Biochemist: The target is an Arm DNA-binding domain-containing protein from Mucilaginibacter, with this sequence: MRTSNTFGIHFVLRENRGKNGLSAIYMRIVVNKSRSEVALKRQVAATDWSEAKGLAKPKNDELRKLNTHLEQLRGMMAGHYQELQLQKKVATTEVLKNLFAGVKDSEHPLIILLLTTMPP

The starting design is an 88-residue minibinder: EDELERLLRRLERGPGDYEKIVRYMVEKLERRFREYERRGAMTIHQDRLMRNAIGLAVSVIGEDRELAIFALRSMIRLLKRIRERMRQ

Predicted starting complex, target first:
Amino acid sequence: MRTSNTFGIHFVLRENRGKNGLSAIYMRIVVNKSRSEVALKRQVAATDWSEAKGLAKPKNDELRKLNTHLEQLRGMMAGHYQELQLQKKVATTEVLKNLFAGVKDSEHPLIILLLTTMPP
Amino acid sequence: EDELERLLRRLERGPGDYEKIVRYMVEKLERRFREYERRGAMTIHQDRLMRNAIGLAVSVIGEDRELAIFALRSMIRLLKRIRERMRQ
């Protein structure tokens, strides 16, 4: 049986939302036919961006570091998607967006302390 | 509870304490993950997510507060999932 489950993370620019010729970077989350976008609060000049690669042009250390962060973020989102699938939970674009944005249903630092001090 | 509120206030006060708090939390979380790893309590997929989260948190310190917090939340979520599996 052929199952059509698609998942993608793409980085795109939104022109004119930045100042001084900078564009805002957005993360586009795609699951099957749905997509959602969230602002990363990072900016880059359009001339420093590769639309084909969905990454900055690696002209200097700052742009290469930005690309490292973007690639790590992509891997994190893919990891969350896979965890949801392994739990047999529905991984919609909204669920993934909420995981990234920190919609309140999350852990407290006290829970972390309890986990580090409690026996299994 | 008081520790929870203290940490939250330090994170909210701005960049002065931010990097130290993030490094402290990553260190504590990473130590717990290594304990679970040694006990065979992590799947290959969970290990990959953990390593990506640690890497992201460390690489964005001082660069992107929201990404660092996202990475920390991801690590916490994963710890909760691991504990749930261990109780079964």

Where do they meet?

Structural biologist: The structures and outcomes I describe are computed predictions, none confirmed by measurement. Binder helices 3 and 4 lie against a mostly helical face of the target. At its center, binder F70 nestles among target L73, M76, M77, H80, L99 and F100, while binder S74 hydrogen-bonds to that H80. At one edge, binder E63 and D64 form salt bridges with target K65 and R42. At the other, binder H45 meets target Q82 and L86.

Biochemist: Call the best design so far the baseline, and make every edit on that binder. What happens with R32->L in helix 2 and E63->Q in the loop before helix 4?

Structural biologist: Predicted binding is about the same, so the baseline stays. Position 32 has no lasting target contact either way. Neutral Q63 gives up the salt bridge and only grazes target K65 and H69 as the pose shifts, which suggests this charge pair is dispensable.

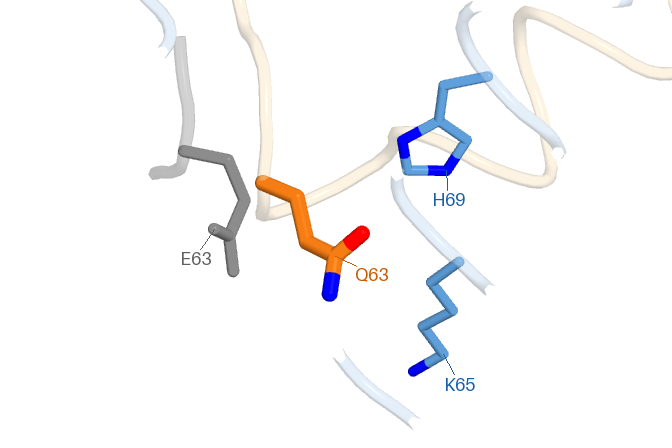
Binder E63->Q beside target K65 and H69, with the old side chain gray, the new one orange and target residues blue. Only one of the repeated predictions is pictured each time, with dashes for its possible hydrogen bonds; a bond that most other predictions lack is treated as absent in the text.

Biochemist: What about R32->V, with Q46->H and V60->H in helix 3?

Structural biologist: That is a large predicted loss. Position 32 still makes no steady contact. Binder H46 gains a hydrogen bond to target E83, and H60 gains one to target H69, where valine simply packed. The binder moves, perhaps to accommodate the larger ring at 60, but the contacts alone don't explain the loss.

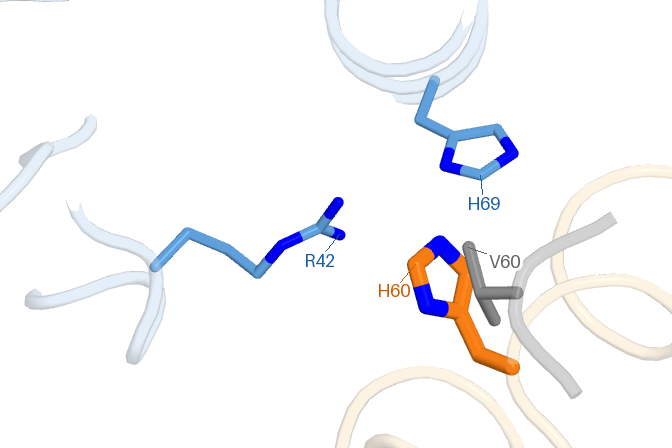
Binder V60->H with target R42 and H69.

Biochemist: And V60->N with I76->R in helix 4?

Structural biologist: The calculation strongly disfavors it. Binder N60 hardly reaches target H69, the pose shifts, and binder E66 stops packing against target K41. Position 76 has no steady target contact, though arginine there might disturb the binder's own fold. Both polar replacements of V60 accompany losses, hinting that a compact nonpolar group suits it, but neither is tested alone.

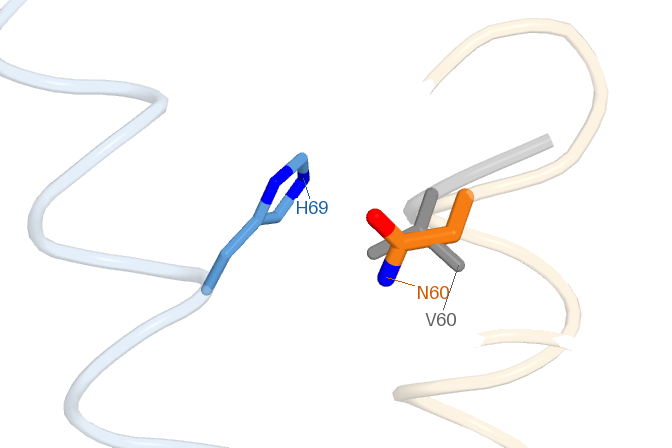
Binder V60->N with target H69.

Biochemist: How do L56->S and S59->L in helix 3 fare alongside F70->I in helix 4?

Structural biologist: This variant is predicted to bind far worse. It cannot be placed reliably on the target, so its contacts are unknown. In the baseline, L56 rests on target Q72 and M76, S59 hydrogen-bonds to target H69 and Q72, and F70 fills the central patch. Shrinking two hydrophobic side chains plausibly removes too much packing.

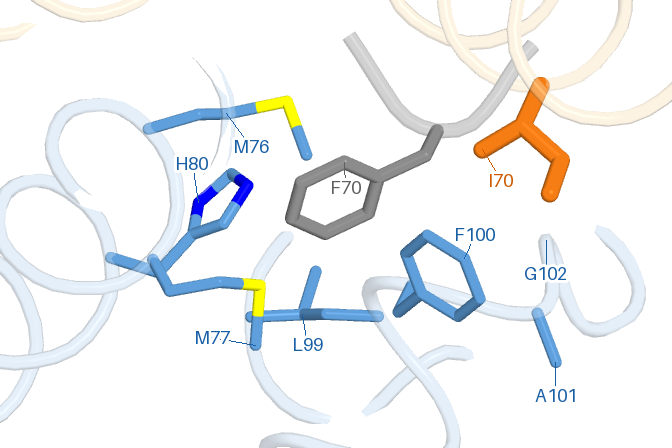
Binder F70->I with target residues including M76, M77, H80, L99 and F100.

Biochemist: Suppose we take E1->W at the N-terminus and Q46->R.

Structural biologist: The prediction is essentially unchanged, and neither edit is kept. Position 1 stays off the interface. Binder R46 forms a salt bridge with target E83, which glutamine only brushed. As the pose shifts, binder N52 and A71 gain packing while L49 loses target M76, so the changes may cancel.

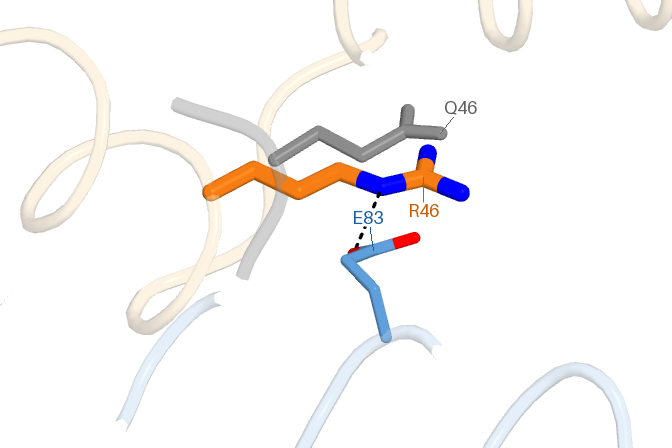
Binder Q46->R with target E83.

Biochemist: What do N52->W and L56->Y do in helix 3?

Structural biologist: They bring a large predicted loss. Binder W52 lies against target G75 and M76, which asparagine only skimmed, and Y56 adds target H69 and L73 to leucine's partners. Yet the binder shifts, and its R73 loses a hydrogen bond to the backbone of target L99. The bulky rings may keep the helices from seating well despite touching more surface.

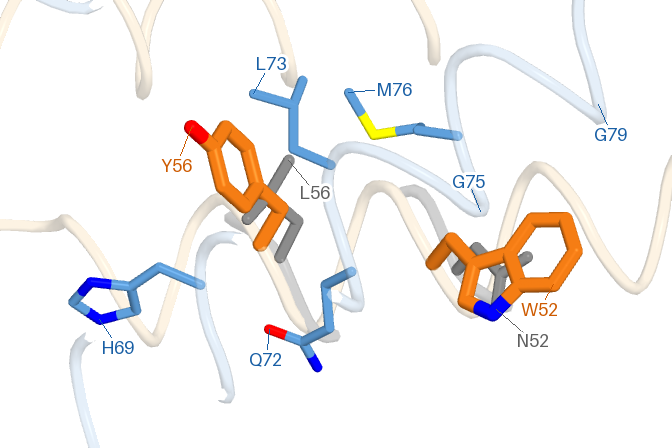
Binder L56->Y and N52->W with target H69, Q72, L73, G75, M76 and G79.

Biochemist: In the same helix, what about A53->G and G55->Q?

Structural biologist: The calculation favors this pair, and it becomes the baseline. Binder G53 largely gives up alanine's contact with target M76, while Q55, like glycine, only grazes target Q72. Binder D64 gains packing against target R42. These small changes don't readily explain the gain. Glutamine might steady the helix, or glycine might make room, but their effects can't be separated.

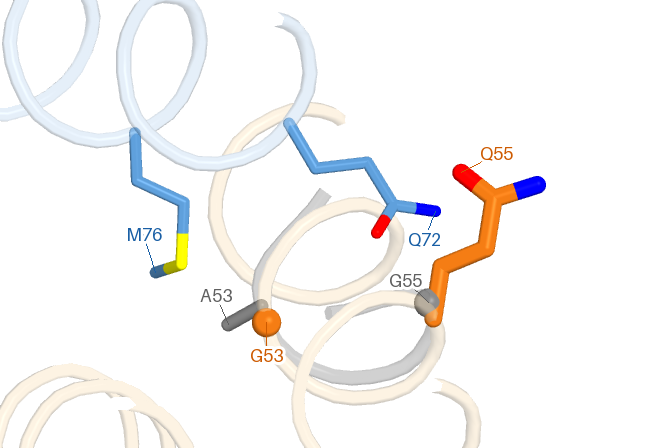
Binder A53->G and G55->Q with target Q72 and M76.

Biochemist: And L67->I with R73->H, both in helix 4?

Structural biologist: They are predicted to bind worse. Binder I67 keeps target F100 but loses leucine's contact with target L73. In a shifted pose, binder H73 leans on target V103 and I112, without arginine's hydrogen bond to the target F100 backbone. Leucine's shape or arginine's reach could be what matters.

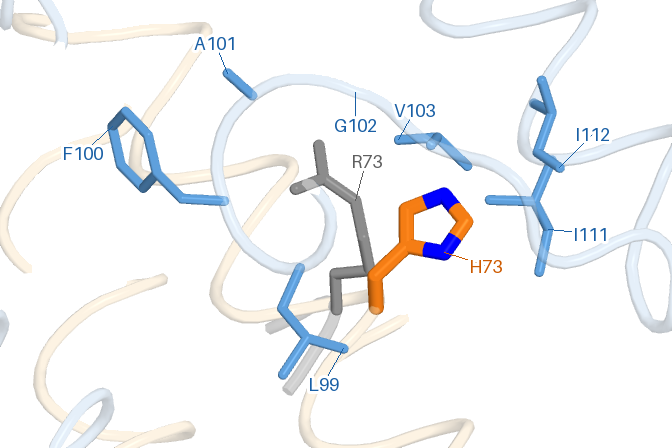
Binder R73->H with target residues including F100, G102, V103 and I112.

Biochemist: What comes of L49->I in helix 3, I61->A in the loop and E66->Q in helix 4?

Structural biologist: A predicted gain, and all three join the baseline. Binder I49 sits against target G79 and H80, where leucine met M76 and G79. Position 61 has no steady contact before or after. Binder Q66 trades a salt bridge with target K41 for a hydrogen bond to the target A39 backbone, and lies along target L40, K41 and F100. Its amide can donate a hydrogen bond, unlike charged glutamate, which may help. Elsewhere, binder T43 gains a hydrogen bond to target E83 and S59 loses its bond to target Q72, so the credit is hard to assign.

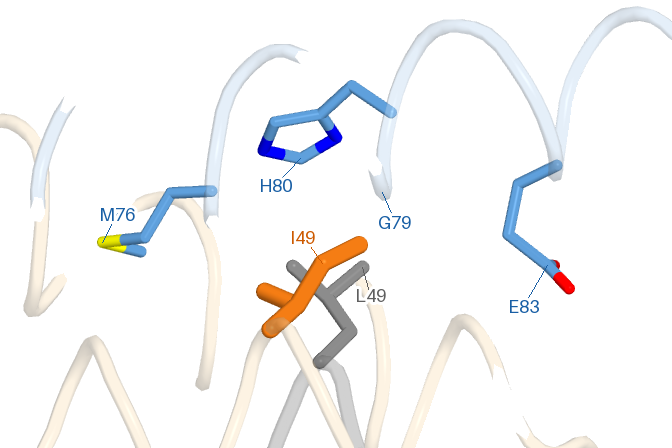
Binder L49->I with target M76, G79, H80 and E83.

Biochemist: From there, how about D64->E in the loop with Q66->L?

Structural biologist: The calculation disfavors it. Binder E64 keeps the salt bridge to target R42. L66 retains glutamine's packing partners but cannot make its hydrogen bond to target A39. That is a plausible cost, though the longer acid at 64 could also contribute.

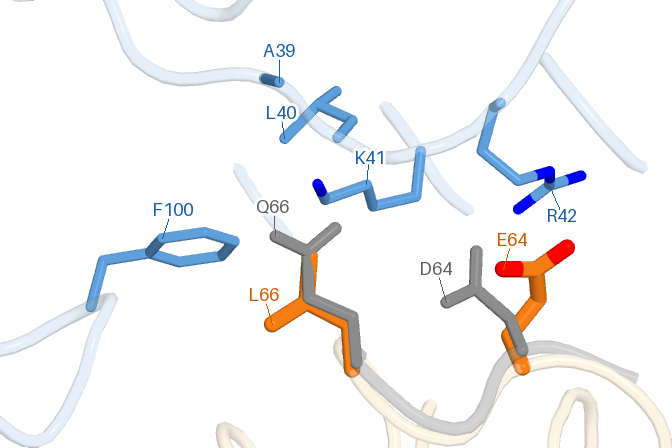
Binder Q66->L and D64->E with target A39, L40, K41, R42 and F100.

Biochemist: What about H45->Y and Q55->K in helix 3?

Structural biologist: Predicted binding holds level, and the baseline stands. Binder Y45 covers target Q82, E83 and L86 just as histidine does, so either ring seems acceptable. K55 loses the hydrogen bond that Q55 makes to target Q72 in this baseline. Binder R81 also loses its salt bridge to target E83, perhaps offset by a new hydrogen bond from binder R48 to target Q82.

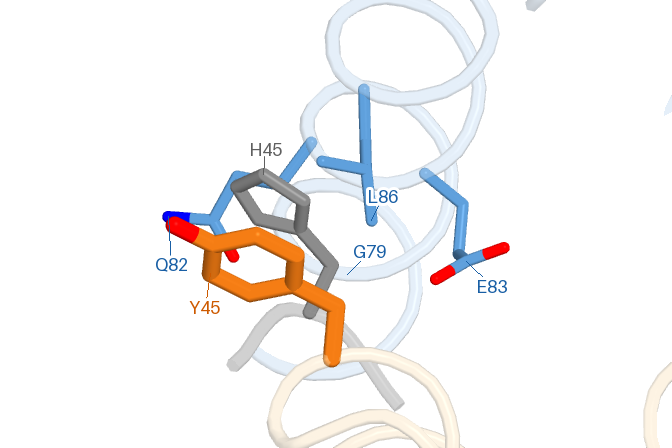
Binder H45->Y with target G79, Q82, E83 and L86.

Biochemist: And H45->N together with F70->M?

Structural biologist: That gives a predicted loss. The smaller N45 no longer reaches target L86. Binder M70 touches target L40 and F100, abandoning L73, M76, M77 and H80, and neighboring binder L67 loses its packing too. A flexible chain seems a poor substitute for the broad phenyl ring.

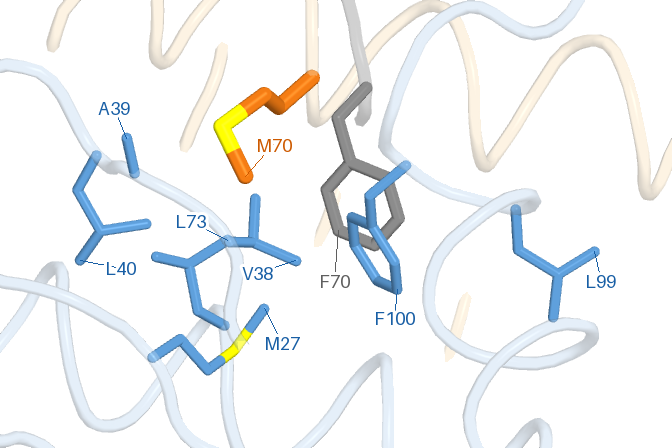
Binder F70->M with target residues including L40, L73, L99 and F100.

Biochemist: What if F70->M comes with L56->F and Q66->E?

Structural biologist: Then the design is predicted to bind much worse. Binder F56 adds contact with target L73, but M70 keeps only target F100. E66 loses the bond to target A39 and scarcely meets target K41. Weakening the center and its flank together may explain the size of the loss, though bulk at 56 is also suspect.

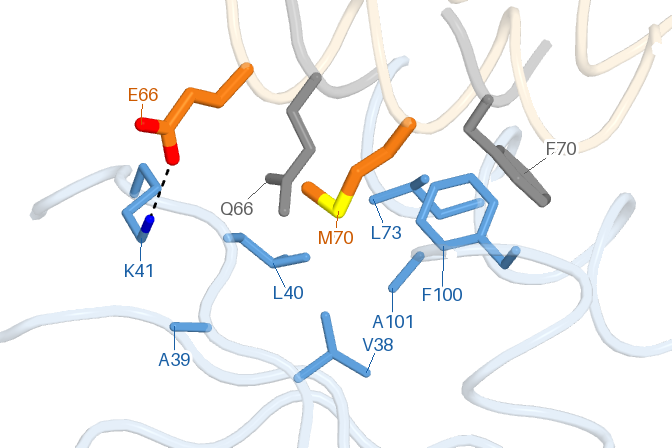
Binder F70->M and Q66->E with target residues including A39, L40, K41, L73 and F100.

Biochemist: How does H45->Y do with Q66->N?

Structural biologist: The calculation has no real preference, so the baseline remains. Binder Y45 again keeps histidine's partners, and R48 again bonds to target Q82. The shorter N66 loses the target A39 bond and only brushes target L40 and F100. That bond therefore looks either dispensable or compensated here, which cautions against blaming it alone for the Q66->L result.

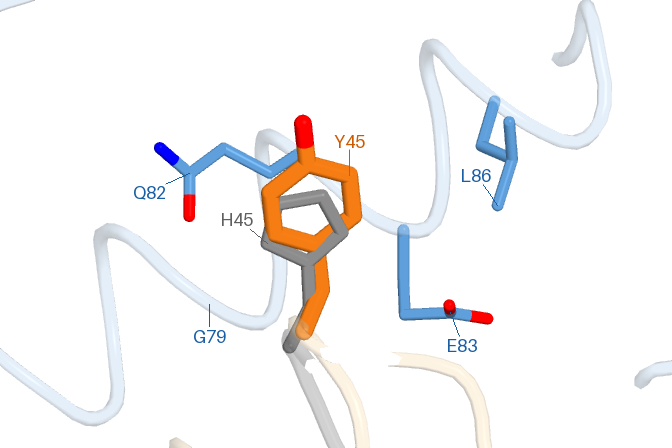
Binder H45->Y beside target G79, Q82, E83 and L86.

Biochemist: What about T43->E, in the loop before helix 3, with S59->W?

Structural biologist: It is disfavored by the calculation. Binder E43 loses threonine's hydrogen bond to target E83 and its contact with target L86, possibly because the two acids repel. W59 swaps serine's hydrogen bond to target H69 for packing across target T68, H69 and Q72. Either edit could be responsible.

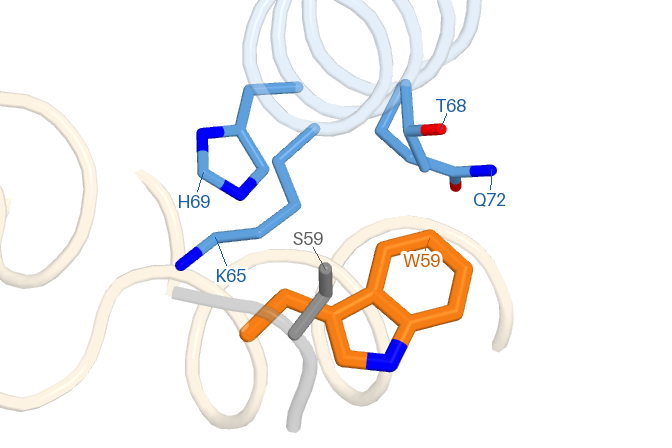
Binder S59->W with target K65, T68, H69 and Q72.

Biochemist: And I49->G with F70->L and, also in helix 4, S74->V?

Structural biologist: The predicted loss is large. Binder G49 gives up packing on target G79 and H80, L70 no longer reaches target M77 or H80, and V74 exchanges the hydrogen bond to target H80 for contact with target M76 and L99. All three positions let go of that histidine and the pose shifts, suggesting that this cluster helps hold the binder in place.

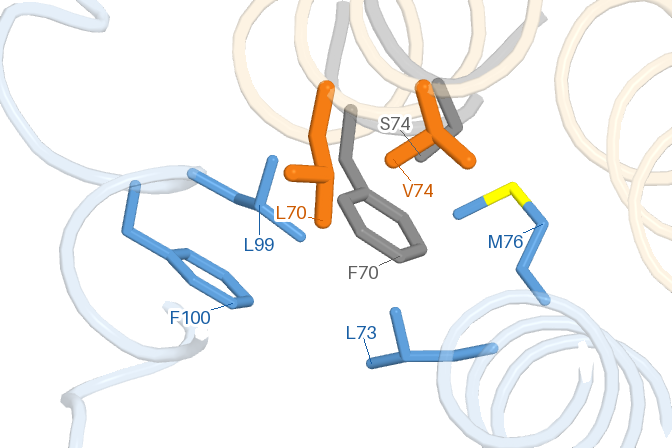
Binder F70->L and S74->V with target L73, M76, L99 and F100, the old binder overlaid on the new pose.

Biochemist: Which design comes out best overall?

Structural biologist: The one carrying L49->I, A53->G, G55->Q, I61->A and E66->Q. It is predicted to bind better than the start, with a confidently modelled interface: EDELERLLRRLERGPGDYEKIVRYMVEKLERRFREYERRGAMTIHQDRIMRNGIQLAVSVAGEDRQLAIFALRSMIRLLKRIRERMRQ

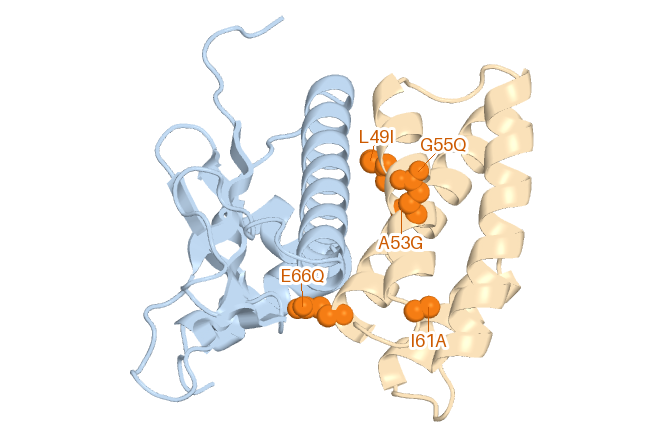
The final complex, with the target pale blue, the binder pale orange and side chains that differ from the start as orange spheres.

Biochemist: So what does this target want from a binder?

Structural biologist: The predictions favor a hydrophobic center, with binder F70 spanning target L73, M76, M77, H80 and F100, L67 beside it, and I49 and a small polar S74 meeting target H80. Along helix 3, they favor moderate nonpolar side chains at binder 56 and 60, against target H69. At the rim, the favored design uses polar groups: binder Q66 and R73 bond to the target backbone, T43 to target E83, and D64 pairs with target R42. Binder 45 accepts histidine or tyrosine, and 63 need not be charged.

The predictions disfavor variants that replace binder F70, put large aromatics at 52, 56 or 59, make 60 polar, or place an acid at 43. Because the edits come in groups, each preference is an inference, but added contacts alone repeatedly fail to bring a predicted gain.